Designing a nanobody against FliW

The target was flagellar assembly factor FliW from a Chloroflexota bacterium.

Target sequence: MDNTPLSDTAAPSDSTIVFPTGLVGCESWKRFLLLVDDEEELPVAVLRCLDDPDVELMVTDPNLALPEYRVDLSEADRALMQLAEDEQPQLFCTLSIDQDGSVTANLLGPLAINARARRGKQLVLADSQYSTRHLVARVSATDTCSDEGGSCSS

Starting nanobody, numbered sequentially along the chain: DVQLVESGGGLVQPGGSLRLSCAASGDFKFILVNGWYRQAPGKQRELVATIFALGITEYADSVKGRFTISRDNAKNTVYLQMNSLRPEDTAVYYCNAIVFDRSGGFVGYWGQGTLVTVSS

Computed backbone of the complex, before any changes:
Amino acid sequence: MDNTPLSDTAAPSDSTIVFPTGLVGCESWKRFLLLVDDEEELPVAVLRCLDDPDVELMVTDPNLALPEYRVDLSEADRALMQLAEDEQPQLFCTLSIDQDGSVTANLLGPLAINARARRGKQLVLADSQYSTRHLVARVSATDTCSDEGGSCSS
Amino acid sequence: DVQLVESGGGLVQPGGSLRLSCAASGDFKFILVNGWYRQAPGKQRELVATIFALGITEYADSVKGRFTISRDNAKNTVYLQMNSLRPEDTAVYYCNAIVFDRSGGFVGYWGQGTLVTVSS
């Protein structure tokens, strides 16, 4: 999957990505910027909410979290995102860091973005076995919590 | 193979400041997230601050407004600026990094820790 970012170089408001139904549980969060590092071509990006300045989400390609990750879109989802007949959206999943230093991805609720039309939707893959906290990177508990009271080391 | 080298710990009076550094070296493509954790004697290790690639930061409530995490991407070094230090900030501070390695996976590493003592 091409991880081509939606550049942050655009200053006009038409760089905005609209999620017409907002995010799940936060339906008022509808307008976002997708911020990428053009020079490094990093496989991660920031989705910054314009409706709530405290809201920024770290996102990545779900295939980096789970190879062969797939989503089948309904006709309603395709219409909402204004996808042309053979057009495919870019998929993103949000990343979170846990108290133990582990990083997890929400694969149950991915973000689909039509980059051309600048419309997106957060999907809920309710019939899948995907996790909202799929482990992406783990820091070993034995490396982080030594019983000897000494330093933890990798 | 990645190594994290910490520096900047020491003894400081209440109200003082310290700056911790943690330099990452080795074979990796980029650092996804750096974190600072601390463990006081007889207590569980707790998260102090994190910084993701592209600059998103998060802080424990107990340090908000006093501590600042930052990163110099060119040096692969994360910093923790600790101001208005209190005796309850006394702990061994550990840095960590989760990197994207050259084989295409995310791997976590820890530093060995540096002692910060806040005492008059």

Every structure and binding outcome here came from prediction, with nothing measured.

We began with F52L, L54W, I56G and Y109L. The binder's Phe52 had rested on the target's Met58 and Ile97, Leu54 on Asp37, Ala45 and Val46, and Ile56 on Val46, Glu56 and Met58; Tyr109 had no lasting partner. The mutations yielded a binder predicted to grip less firmly than the baseline, our starting design. The pose moved, and although Trp54 found hydrophobic partners, Leu52 only grazed the target and Gly56 lost contact, probably leaving the patch poorly covered.

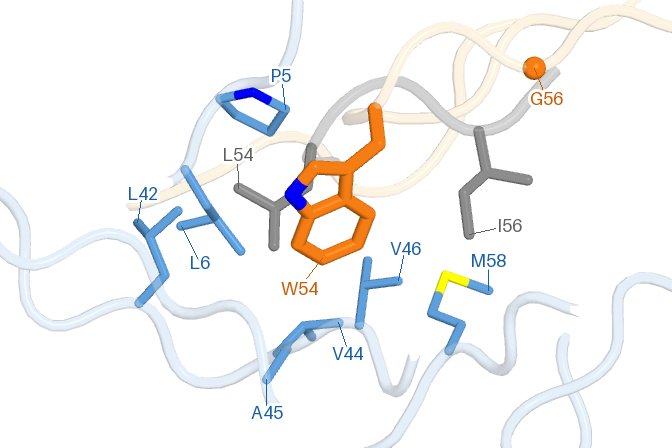
L54W and I56G near FliW's Val46 and Met58, with old side chains gray, new ones orange and target residues blue. Dashes in these pictures mark polar contacts in a single prediction; the text counts only contacts that most of the models share.

Next, V33K and F106L changed residues lying against the target's Ile97 and Val136, respectively. Predicted binding went down sharply. No reliable pose emerged, so we can only suspect that lysine's charge suited a hydrophobic site badly.

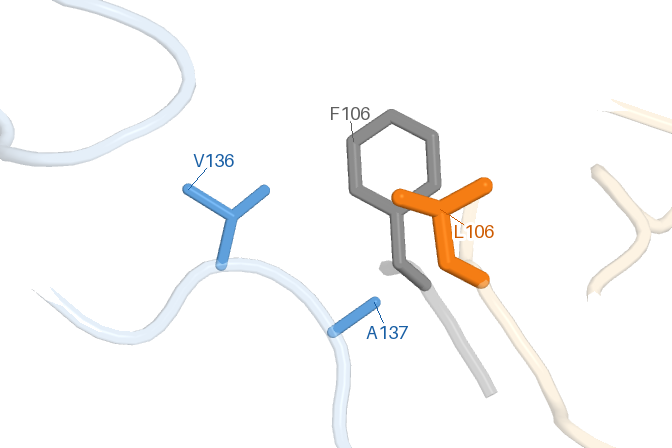
F106L beside FliW's Val136 and Ala137.

T50V and L54T replaced a threonine touching the target's Ile97 and the leucine on its Asp37, Ala45 and Val46. With these, the binder was expected to bind less tightly. Val50 kept its partner, while Thr54 touched Val46 and Met58, perhaps too short to reach Asp37.

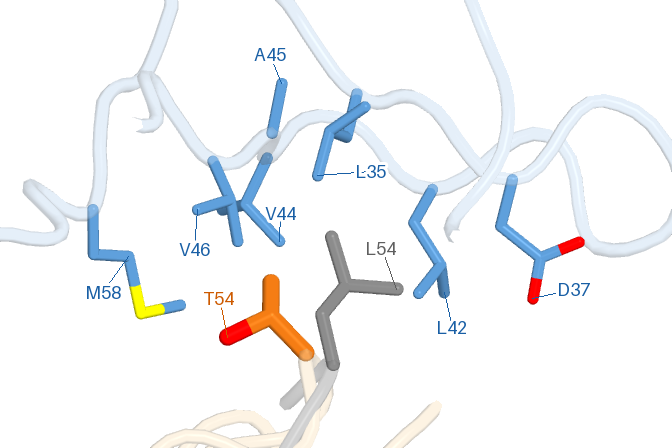
L54T near FliW's Asp37, Ala45 and Val46.

T50I revisited that threonine, alongside I98Q, where isoleucine had met the target's Val103, Ala137 and Val139. Had these gone ahead, the baseline would have remained the better predicted binder. Ile50 still touched Ile97. Gln98 hydrogen-bonded to the target's Gly101 backbone but kept only Val103 for packing, possibly a poor trade.

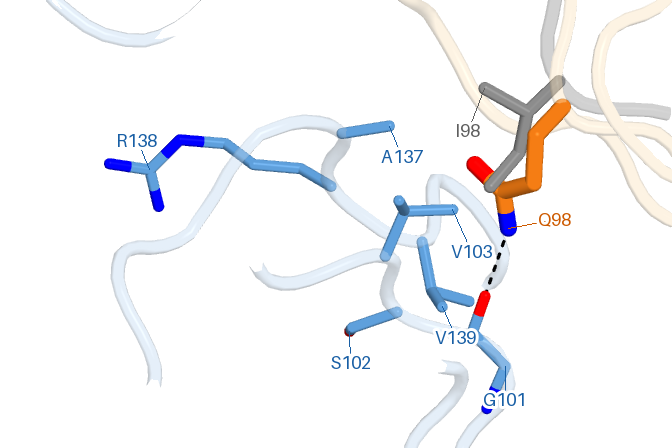
I98Q near FliW's Gly101, Val103 and Val139.

F52M changed the ring on the target's Met58 and Ile97, and V107E a residue without lasting contacts. This mutant was predicted to grip about as firmly as the baseline, which we kept. Flexible Met52 preserved both contacts and Glu107 made none, suggesting that position 52 did not need a ring.

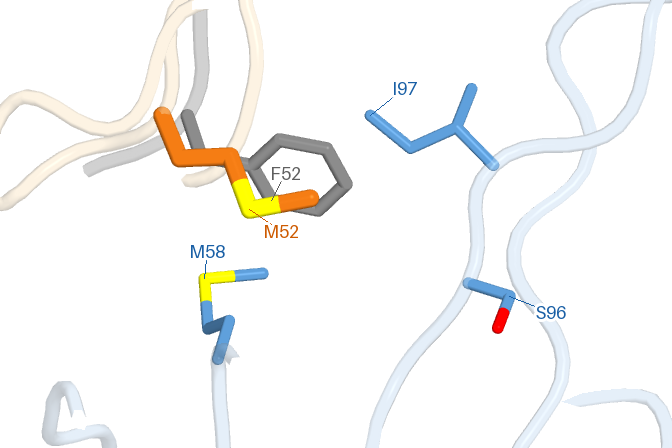
F52M beside FliW's Met58 and Ile97.

Then came K29W, F30N, F100W and Y109R. Phe30 had touched the target's Leu42 and Pro43, and Phe100 its Leu64; the other two had no stable partners. Predicted binding went up, and this became the baseline. In a shifted pose, Asn30 hydrogen-bonded to the target's Glu40, Trp100 lay on Pro43, and the binder's Trp110 gained hydrogen bonds to the backbone of Val139 and Ser140. Trp29 and Arg109 touched little or nothing. Better engagement of both target loops may explain it, though no single mutation could be credited.

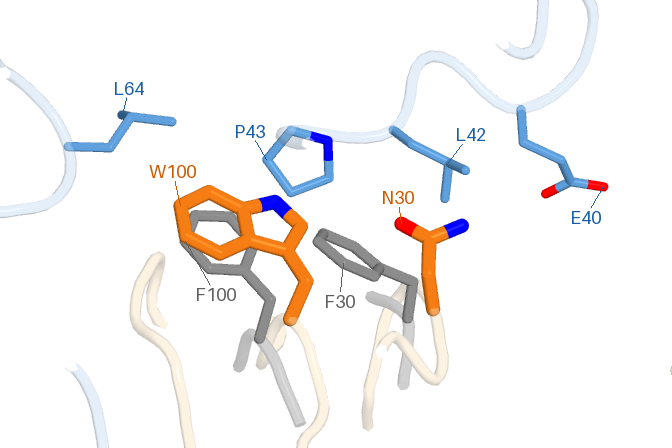
F30N and F100W near FliW's Glu40, Leu42, Pro43 and Leu64.

L32R and G108L replaced a leucine on the target's Pro43 and Val44 and a glycine bonded, backbone to backbone, with its Arg138 and Ser140. With these, the binder was expected to bind far less tightly. There was no trustworthy pose, but placing a charge against hydrophobic residues was a plausible cost.

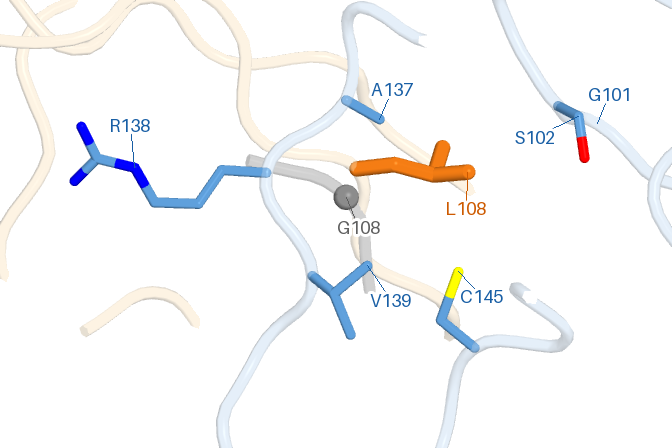
G108L near FliW's Arg138 and Val139.

The next mutant combined A53Y, L54Y, I98W and F106L. Ala53 had only brushed the target, Leu54 lay around its Asp37 and Val46, Ile98 on Val103 and Ala137, and Phe106 on Val136. The baseline remained much the better predicted binder. Both tyrosines hydrogen-bonded to the target's Asp37, Trp98 spread across more residues, and Leu106 moved to Ala137. However, the pose shifted and the binder's Leu32 left Pro43 and Val44, so the combined bulk may have disturbed the fit.

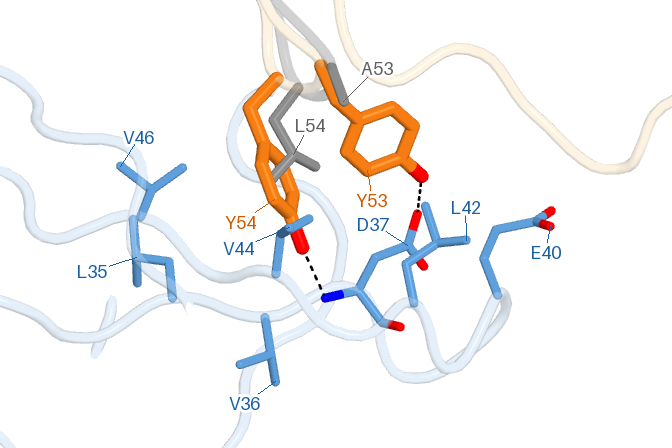
L54Y and A53Y near FliW's Asp37, Leu42 and Val46.

We then saw F52M and L54Y together, replacing the phenylalanine on the target's Met58 and Ile97 and the leucine around its Asp37 and Val46. They yielded a binder predicted to grip more firmly, and both were carried forward. Met52 kept its partners, while Tyr54 covered the hydrophobic patch and hydrogen-bonded to the target's Asp37 backbone. Since F52M had looked neutral earlier, tyrosine was the likelier contributor, and its previous poor showing probably reflected its companions.

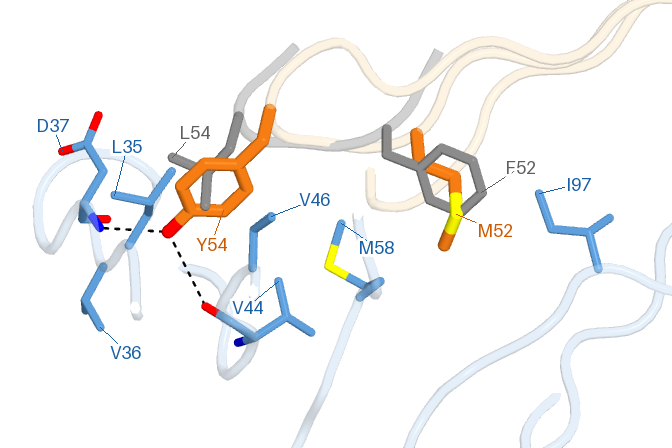
L54Y and F52M near FliW's Asp37, Val46, Met58 and Ile97.

W29K and N30F restored two starting residues. Trp29 by now touched the target's Glu41, and Asn30 bonded to Glu40 and touched Leu42. Predicted binding went down. Lys29 found no partner and Phe30 made only hydrophobic contacts, suggesting that engaging this acidic loop had helped.

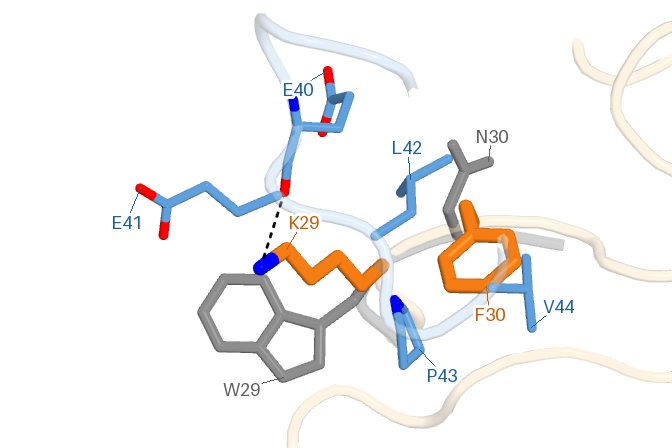
N30F and W29K near FliW's Glu40, Glu41 and Leu42.

N30S altered the same asparagine, and G108Q the glycine paired with the target's Arg138 and Ser140. With these, the binder was expected to bind about as tightly, and the baseline stayed. Ser30 lost the Glu40 bonds, while Gln108 touched Val139 and bonded to the Ser140 backbone. Either those lost bonds were dispensable or gains elsewhere offset them.

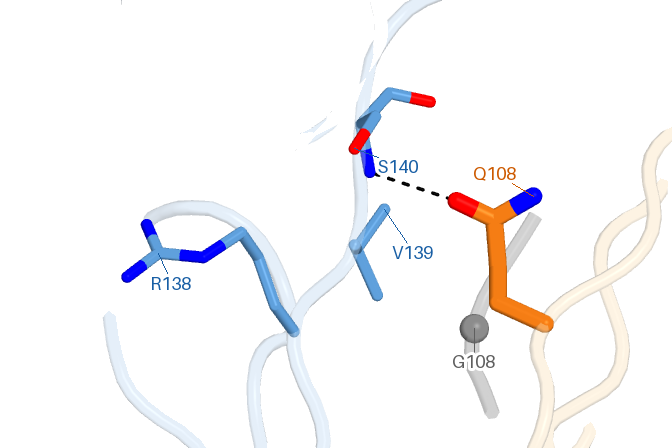
G108Q beside FliW's Arg138, Val139 and Ser140.

G108Q returned with R109W, replacing that glycine and an arginine skimming the target's Val139 through Thr142. Adopting them would have left the baseline the better predicted binder. Gln108 kept the backbone pairing and Trp109 rested on Ser140, but the pose shifted, loosening contacts with the target's Glu40 and Glu41. Glutamine had just been tolerated, which cast tentative suspicion on tryptophan.

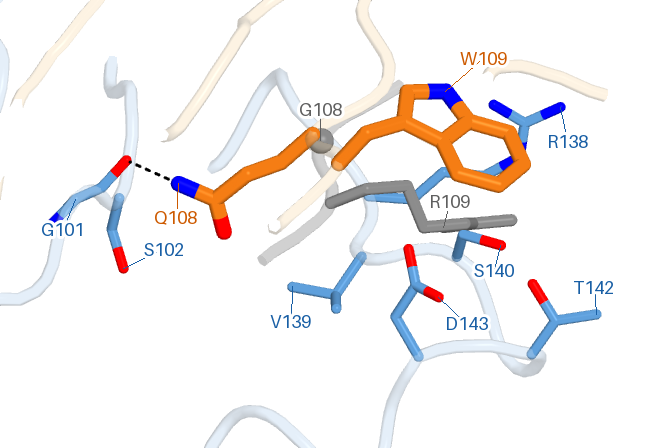
G108Q and R109W near FliW's Arg138, Ser140 and Asp143.

Y54G, W100F, S103G and R109Y changed the tyrosine bonded to the target's Asp37, the tryptophan on its Leu42 and Pro43, an unengaged serine and the skimming arginine. This mutant was predicted to grip far less firmly. Phe100 kept its partners, but Gly54 scarcely reached the target, and the binder's Trp110 lost Ser140. Emptying the site at 54 was probably costly.

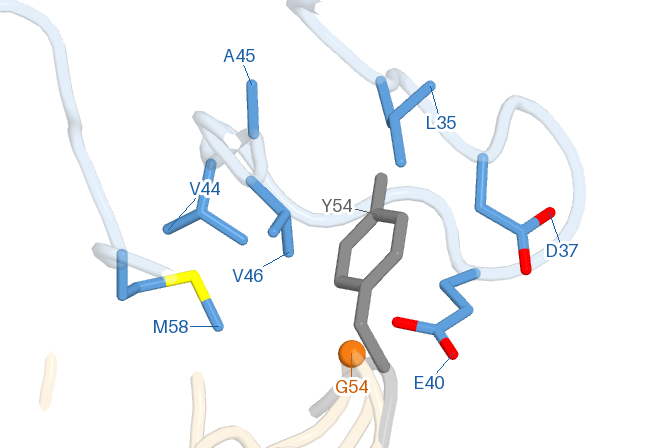
Y54G near FliW's Asp37, Val46 and Met58.

Next were L32Y, T50V, A53G and G108S. Leu32 had touched the target's Val44 and Thr50 its Ile97; Ala53 made glancing contacts, and Gly108 paired with the target backbone. Predicted binding dropped steeply. Tyr32 touched more residues, but the pose moved, Ser108 lost the pairing and the binder's Val33 left Ile97. The larger ring may have displaced its neighbours.

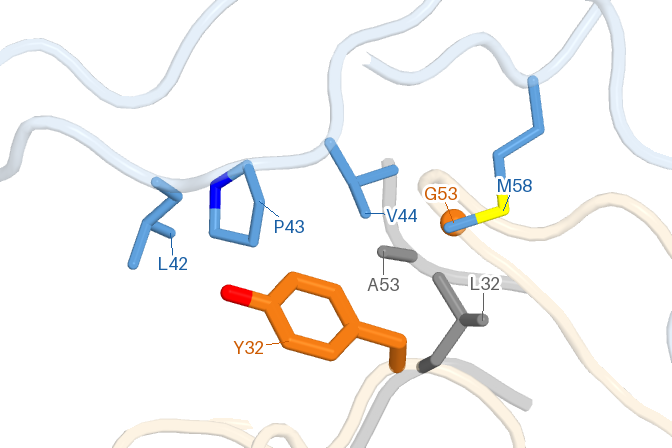
L32Y and A53G near FliW's Leu42, Val44 and Met58.

N30R, T50F, Y54F and N96V replaced residues contacting the target's Glu40, Ile97, Asp37 and Val139, respectively. With these, the binder was expected to bind much less tightly. Arg30 formed a salt bridge with Glu40, and Phe50 and Val96 kept their partners. Phe54, lacking a hydroxyl, lost the Asp37 hydrogen bond, one possible cause among several.

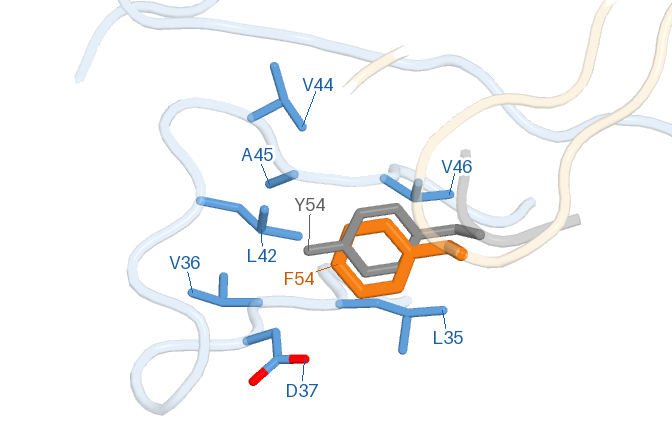
Y54F near FliW's Asp37, Ala45 and Val46.

I56V shortened a residue just grazing the target's Glu56 and Met58, while W100I replaced the ring on its Leu42 and Pro43. The baseline remained by far the better predicted binder. Val56 touched Val46 and Glu56, but Ile100 held only Pro43, which the binder's Phe106 lost. A broad aromatic face at 100 may support this part of the interface.

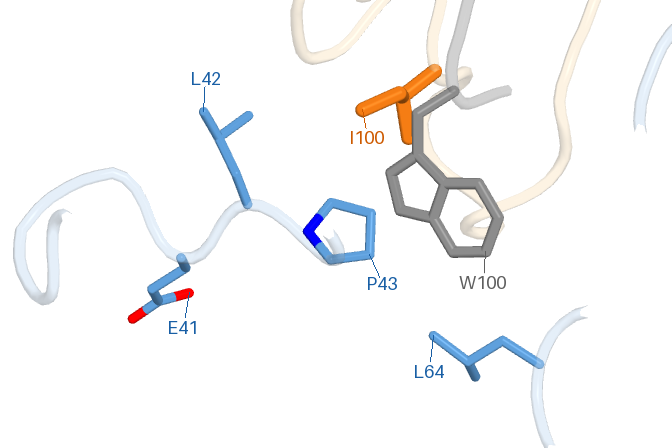
W100I beside FliW's Leu42 and Pro43.

T50R and I98V changed the threonine on the target's Ile97 and the isoleucine on its Val103, Ala137 and Val139. They yielded a binder predicted to grip more firmly, and both were kept. Arg50 still lay against Ile97 but added hydrogen bonds to the backbone of Ile97 and Asp98, which hydrophobic replacements could not offer. Val98 retained only Val103, and the binder's Tyr37 gained contacts with Gln99 and Asp100. Arginine's reach was a plausible explanation, although neither mutation was tested alone.

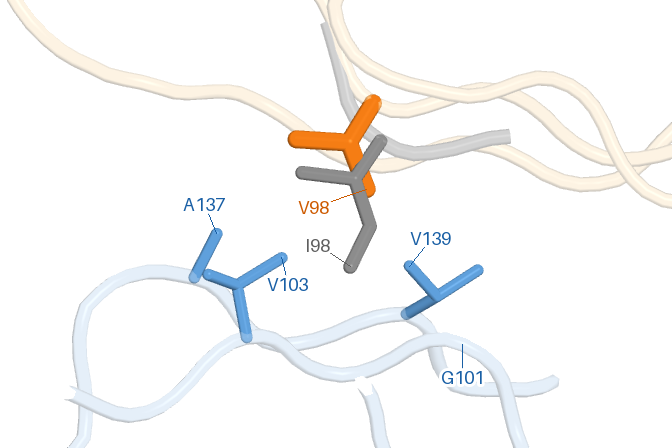
I98V near FliW's Val103, Ala137 and Val139.

That mutant was the best overall, with a confidently modelled interface and far stronger predicted binding than the start. It carried K29W, F30N, T50R, F52M, L54Y, I98V, F100W and Y109R.

Final sequence: DVQLVESGGGLVQPGGSLRLSCAASGDFWNILVNGWYRQAPGKQRELVARIMAYGITEYADSVKGRFTISRDNAKNTVYLQMNSLRPEDTAVYYCNAVVWDRSGGFVGRWGQGTLVTVSS

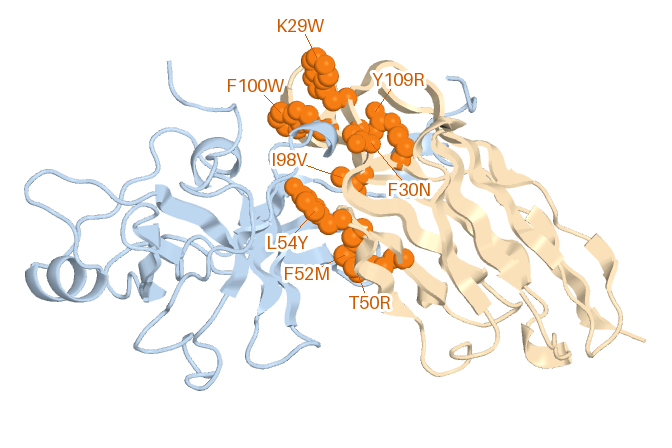
The final complex, with FliW pale blue, the binder pale orange and side chains that differ from the start as orange spheres.

So what did FliW want? The predictions favored hydrophobic cover edged with hydrogen bonds to its backbone. On the binder, that meant tyrosine at 54 for the target's Asp37 and Val46, methionine or phenylalanine at 52 for Met58 and Ile97, and arginine at 50 for the Ile97 and Asp98 backbone. They favored modest aliphatic residues at 32, 33 and 98, aromatics at 100 and 106 around the target's Pro43, and tryptophan at 29 with a small polar residue at 30 beside its acidic loop. The binder's Tyr37 and Trp110 held the loops around Gly101 and Val139, and Arg109 ended in a salt bridge with Asp143.

Since mutations always came in groups, the warnings were tentative: avoid charges at 32 and 33, hydrophobic replacements at 50, tiny residues at 54, losing the ring at 100, and adding several bulky side chains at once.